Interviewer: What is the target?

Designer: The bacterial sulfurtransferase-like selenium metabolism protein YedF, or possibly one domain of it. The site spans helices, strands and loops, and the binder is a nanobody. All structures and binding outcomes here are predicted, not measured.

Interviewer: Here are the sequences, each numbered sequentially.

Target: MRVVVVNSESMGRGDEELGKLLIPKFLNTLCKCETKPDVILFYNSGVKLLTQAGAIQEALKTLEEAGVELIACGTCVSYFGLQDRILVGRVSSMDEIVATMMKADSVVTI

Starting nanobody: QVQLVESGGGLVQPGGSLRLSCAASGSLRYFAVYGWYRQAPGKQRELVAHIDGDGVTKYADSVKGRFTISRDNAKNTVYLQMNSLKPEDTAVYYCNEKRPGSYGPYGGGPYVEDSWGQGTQVTVSS

Backbone model:
Amino acid sequence: MRVVVVNSESMGRGDEELGKLLIPKFLNTLCKCETKPDVILFYNSGVKLLTQAGAIQEALKTLEEAGVELIACGTCVSYFGLQDRILVGRVSSMDEIVATMMKADSVVTI
Amino acid sequence: QVQLVESGGGLVQPGGSLRLSCAASGSLRYFAVYGWYRQAPGKQRELVAHIDGDGVTKYADSVKGRFTISRDNAKNTVYLQMNSLKPEDTAVYYCNEKRPGSYGPYGGGPYVEDSWGQGTQVTVSS
């Protein structure tokens, strides 16, 4: 099982505005890859990406249609008050997120 | 919602074989469990076999060694190979997908979401 972790609304550590620009570029590129992850895990501010309409939503829906599971940290969703704003994917517990990481053959954090 | 369409049922003599196919409308999912269930007239629907994303299988005792469940992710299809068929195997066979759903808005645990095919009749009769 291949896991991608999105733990922020900005890709990488450094310039935050550049990192926010990189997110849709990463997701669109991933949509075109033959090799896709089995799951993308979202926690911390990364869960905010699941609330964004437009290009991010379309890329995530494309990945979901291709069989990629999209899992958001429920604690994080509650912390930011996003329960009614999730447009794609599903909300779950830290228990599932940790179990998924521990079961993975590879974990890639962006 | 995934749509599941079964095929391959029919009339067969005891000792014969059939291969059931379940075509999914989209990609098979790693986090889903796919299964075959059957219901004979006047009986409750019972599990026949299931397979998870790791390829781990489980079978009802009554079909072990005779039936084989498999999945083909490239063709989005789940199969049931049924060998050494007996009159007791006569039933409607249903394909099923079980996948996790979201937690509720107030932190309720995850829900299992079932999807079912319409079924295919298997009749084993001399």

The first trial is Y30T. What does that residue touch?

Designer: Tyr30, in the binder's CDR1, rests against the target's Met1 and Lys103. The edit is predicted to weaken binding. No reliable pose emerges; threonine may be too short to replace the ring.

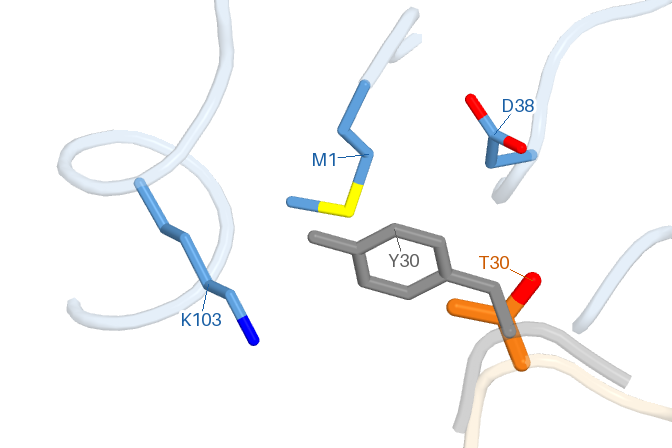
Y30T near target Met1, Asp38 and Lys103, with the old side chain gray, the new one orange and target residues blue. Here and below, any dashes link polar atoms that lie close in one sampled model; the text follows the consensus of the predictions, so the two can differ.

Interviewer: What about R29H?

Designer: Arg29, also in CDR1, hydrogen-bonds to the backbone of target Glu64. Predicted affinity decreases. The pose is uncertain, but histidine plausibly lacks the reach.

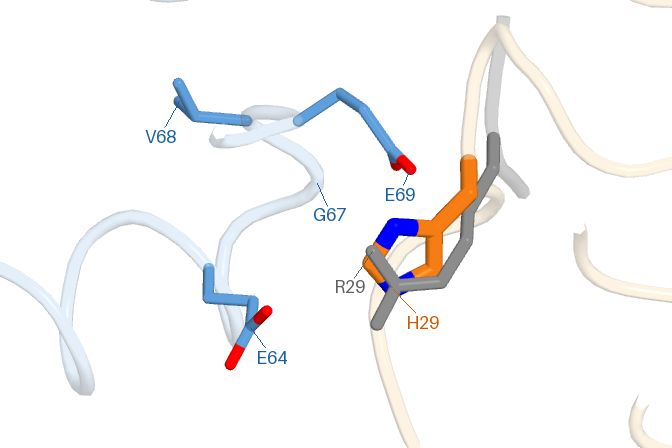
R29H near target Glu64 and Glu69.

Interviewer: And R29K?

Designer: It replaces the same Glu64 partner and is expected to hurt. Again the pose is unreliable, suggesting that positive charge alone is insufficient in this design.

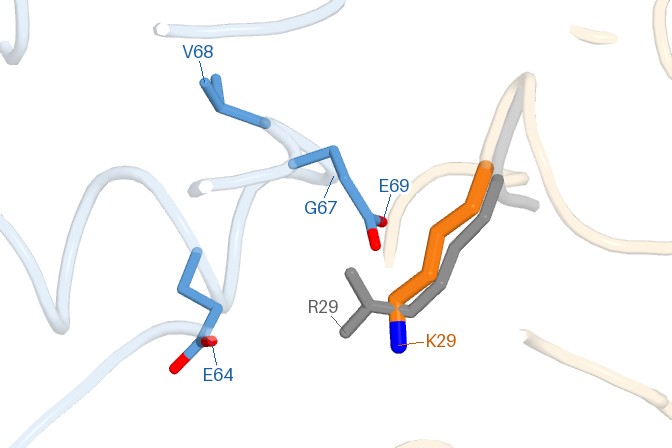
R29K near target Glu64 and Glu69.

Interviewer: How does F31Q fare?

Designer: Phe31 in CDR1 lies against target Met1, Val39, Glu69 and Ile71. The edit is computed to be unfavorable, with no trustworthy pose. Flexible glutamine may fill that space less well than a ring.

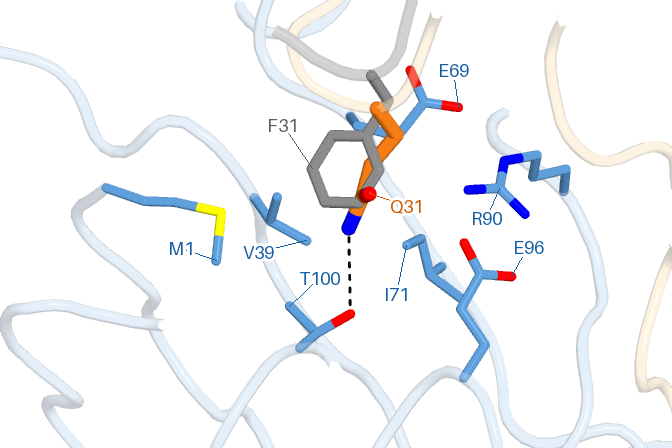
F31Q near target Met1, Val39, Glu69 and Ile71.

Interviewer: Next come Y30L, Y103T and P105L together.

Designer: Tyr30 contacts target Met1 and Lys103. In CDR3, Tyr103 bonds backbone to backbone with target Val91 and touches Ser92, while Pro105 has no stable partner. The set is expected to reduce affinity. Without a dependable pose, no single edit can be blamed.

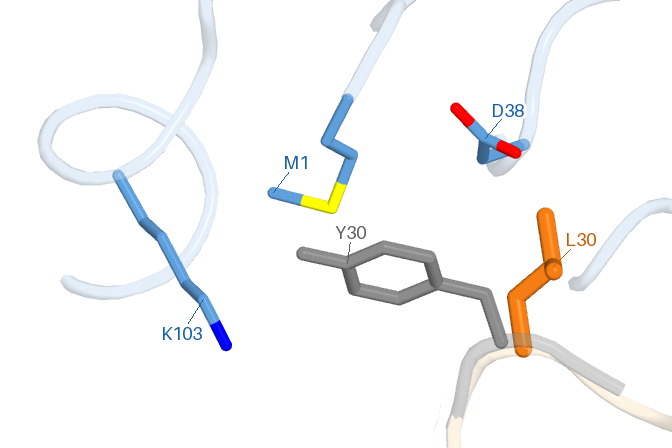
Y30L, overlaid on the earlier pose, near target Met1, Asp38 and Lys103.

Interviewer: What happens with S27R?

Designer: Ser27 in CDR1 only grazes target Glu65, Ala66 and Gly67. The edit is predicted to strengthen binding, giving the best design so far. Arginine forms a salt bridge with target Asp38, hydrogen-bonds to Pro37's backbone and leans on Ala66. Its length and charge probably bring the acidic loop residue within reach.

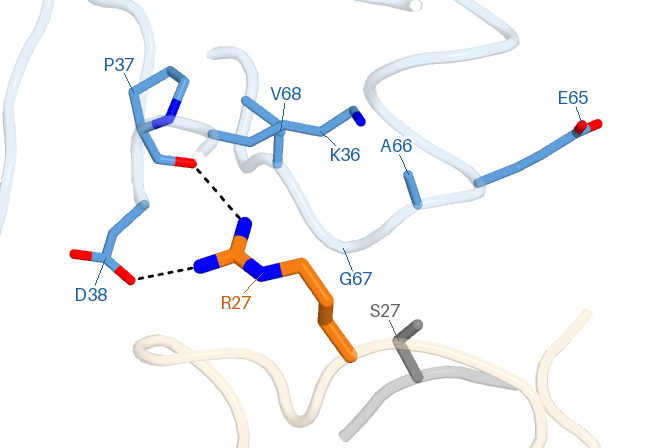
S27R near target Pro37, Asp38 and Ala66.

Interviewer: From there, R27L with S102Q?

Designer: Arg27 holds that salt bridge, and Ser102 in CDR3 now just brushes target Arg90 and Val91. Predicted affinity falls. Leucine keeps contact around Ala66 and glutamine meets Arg90, but the bridge disappears, as does binder Tyr103's bond to Val91. Either loss could matter.

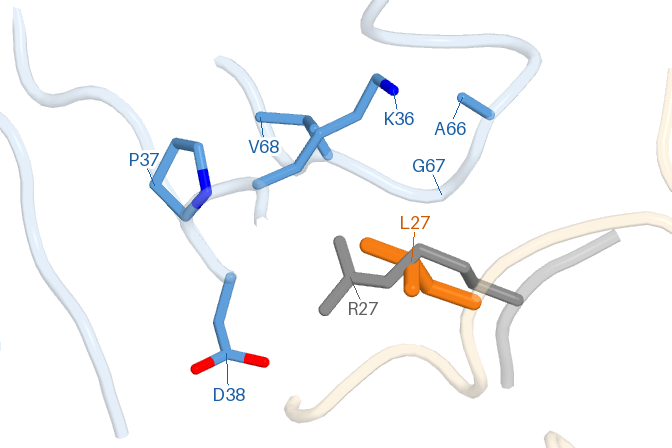
R27L near target Asp38, Ala66 and Gly67.

Interviewer: And F31H?

Designer: Phe31 still sits against target Met1, Val39, Glu69 and Ile71. This edit is expected to enhance affinity and is kept. Histidine hydrogen-bonds to target Glu69, Glu96 and Thr100, and the backbones of binder residues 30 and 31 also bond to Glu69. Since glutamine does not help, the spot seems to suit a ring that is also polar.

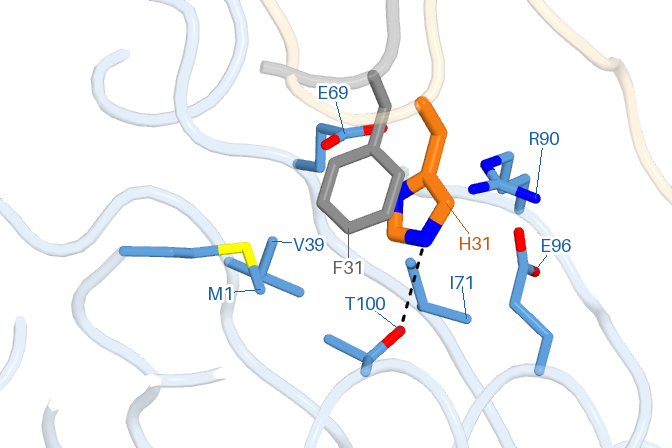
F31H near target Glu69, Glu96 and Thr100.

Interviewer: What about R27S, Y30S and Y103F?

Designer: Arg27 pairs with target Asp38, Tyr30 contacts Met1 and Glu69, and Tyr103 bonds to Val91's backbone. Together the edits are predicted to weaken binding greatly. No credible pose remains. Shortening two CDR1 side chains is a plausible cause, though the effects cannot be separated.

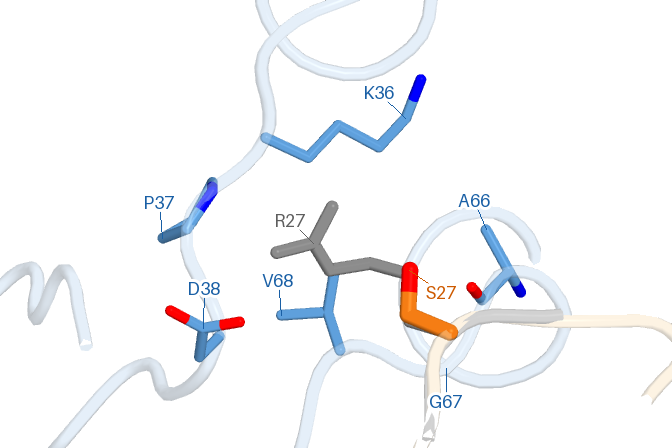
R27S, overlaid on the earlier pose, near target Lys36, Asp38 and Ala66.

Interviewer: Then R29K, Y103K and E113Y?

Designer: Arg29 touches target Glu64 and Glu69, Tyr103 bonds to Val91, and Glu113 in CDR3 has no lasting contact. The combination is computed to be favorable, and all three carry forward. Lys29 keeps only Glu69, binder Lys103 retains the backbone bond, and Tyr113 finds no steady partner. These contacts don't explain the gain, and R29K alone is expected to hurt the starting design.

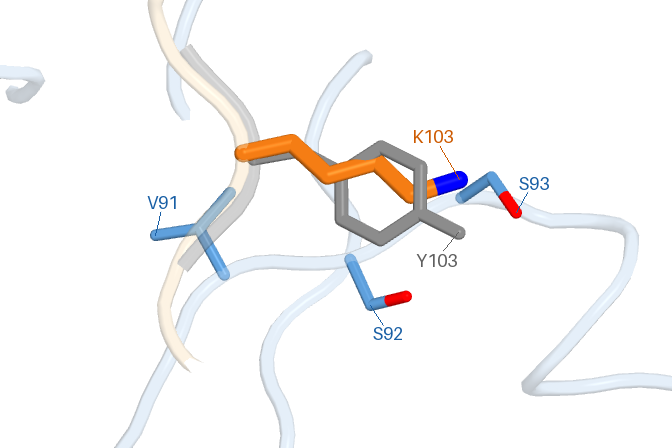
Y103K near target Val91, Ser92 and Ser93.

Interviewer: How about R27N, K29R and D54G?

Designer: Arg27 bridges to target Asp38, Lys29 rests on Glu69, and Asp54 in CDR2 bridges to target Lys103. The trial is expected to hurt. Arg29 regains its Glu64 bond, but both salt bridges vanish, which probably outweighs it.

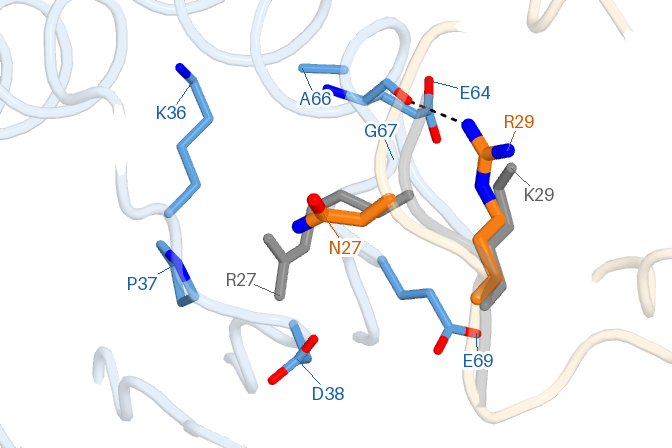
R27N and K29R near target Asp38, Glu64 and Glu69.

Interviewer: And K29P, D54N and G101A?

Designer: Lys29 and Asp54 have those same partners, and Gly101 in CDR3 skims target Arg90 and Val91. Predicted affinity decreases sharply. Pro29 still meets Glu69 and Ala101 grazes Arg90, but neutral Asn54 hardly reaches target Lys103. The lost charge pair may contribute, as may tighter backbone constraints in the other two loops.

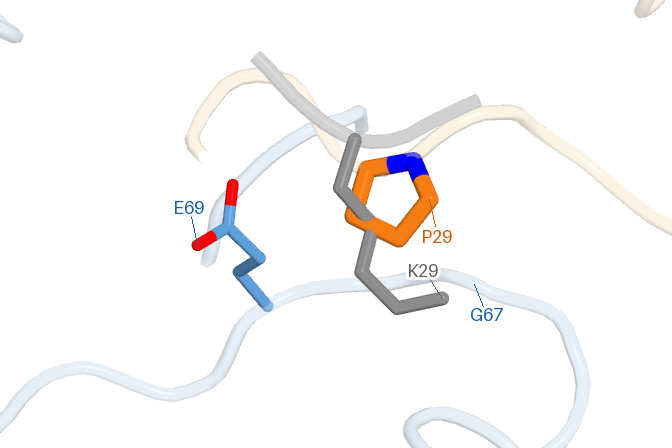
K29P near target Gly67 and Glu69.

Interviewer: What do G26W, Y30D and S102N do?

Designer: Gly26 in CDR1 lightly touches target Ala66, Tyr30 contacts Met1, Lys103 and Glu69, and Ser102 now hydrogen-bonds to Val91's backbone. The set is computed to be strongly unfavorable. With no reliable pose, I can only suggest that tryptophan crowds the site or that aspartate is repelled by nearby target acids.

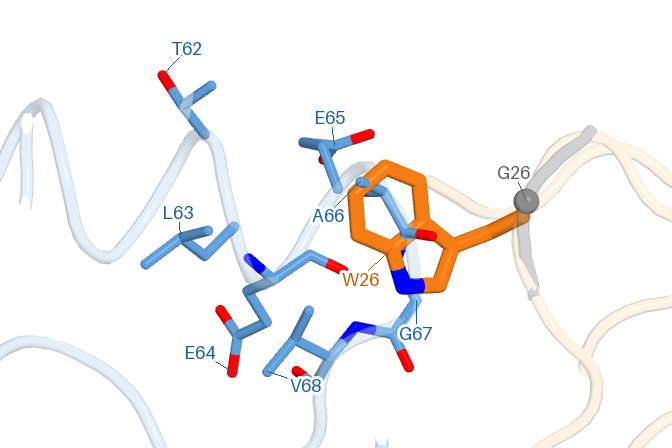
G26W, overlaid on the earlier pose, near target Glu65, Ala66 and Gly67.

Interviewer: What about G26A with G108S?

Designer: Gly26 grazes target Ala66, and Gly108 in CDR3 has no regular contact. The pair is expected to help and joins the best design so far. Ala26 settles against Ala66, while Ser108 gains no stable partner. The methyl may fill a small gap, though either edit could stiffen its loop.

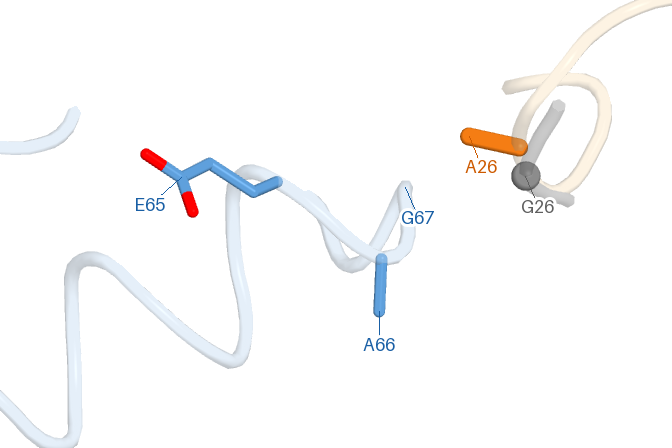
G26A near target Glu65, Ala66 and Gly67.

Interviewer: And G101N, P105V and G107Y, in CDR3?

Designer: Gly101 skims target Arg90 and Val91, Pro105 now lies against Gly74 and Ser78, and Gly107 has no steady partner. The edits are expected to reduce affinity substantially. Val105 loses the proline's contacts, and binder Ser102 and Lys103 both lose their bonds to Val91. The glycines and proline may shape the loop for that pairing.

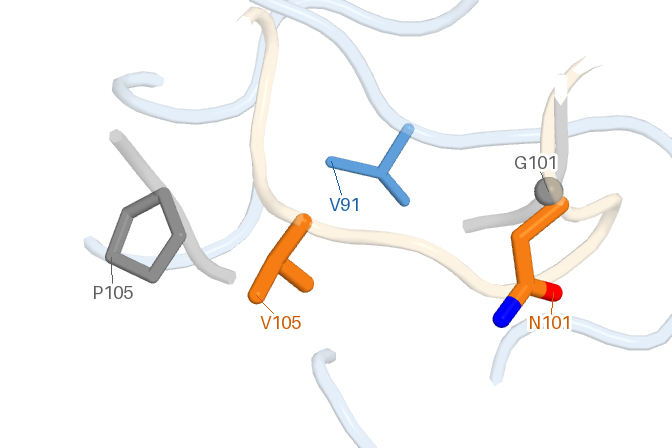
P105V and G101N near target Val91, with the old binder overlaid on the new pose.

Interviewer: What happens with S102F?

Designer: Ser102 nestles against target Val91 and hydrogen-bonds to its backbone. Phenylalanine is predicted to weaken binding severely. It reaches target Ile86 instead, and binder Lys103 also loses its Val91 bond. The bulky ring probably pushes CDR3 off the strand.

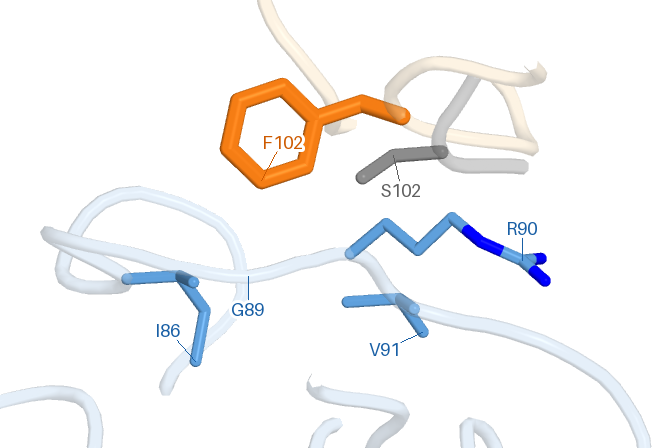
S102F near target Ile86, Arg90 and Val91.

Interviewer: Which design comes out best overall?

Designer: The one with G26A, S27R, R29K, F31H, Y103K, G108S and E113Y. Its predicted affinity is far above the start's, and its interface is modelled with confidence.

Final nanobody: QVQLVESGGGLVQPGGSLRLSCAASARLKYHAVYGWYRQAPGKQRELVAHIDGDGVTKYADSVKGRFTISRDNAKNTVYLQMNSLKPEDTAVYYCNEKRPGSKGPYGSGPYVYDSWGQGTQVTVSS

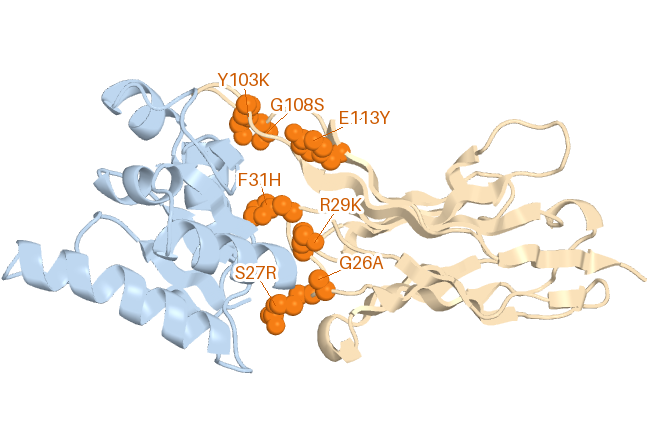
The final complex, with the target pale blue, the binder pale orange and side chains that differ from the start as orange spheres.

Interviewer: So what does this target want from a binder?

Designer: In CDR1, the predictions favor a long, positive side chain at 27 for target Asp38, tyrosine at 30 against Met1 and Lys103, and histidine at 31 among Glu69, Glu96 and Thr100. Alanine fits at 26, and the choice between lysine and arginine at 29 seems to depend on the other edits. In CDR2, they favor an acid at 54 opposite target Lys103.

In CDR3, they favor small, polar Ser102 and the backbone of residue 103 bonding to target Val91, flanked by Pro100 on target Arg90 and Pro105 on Gly74 and Ser78. They argue against bulk at 102, shortening Tyr30, removing the salt bridges or reshaping CDR3, although the last two warnings rest mainly on combined edits.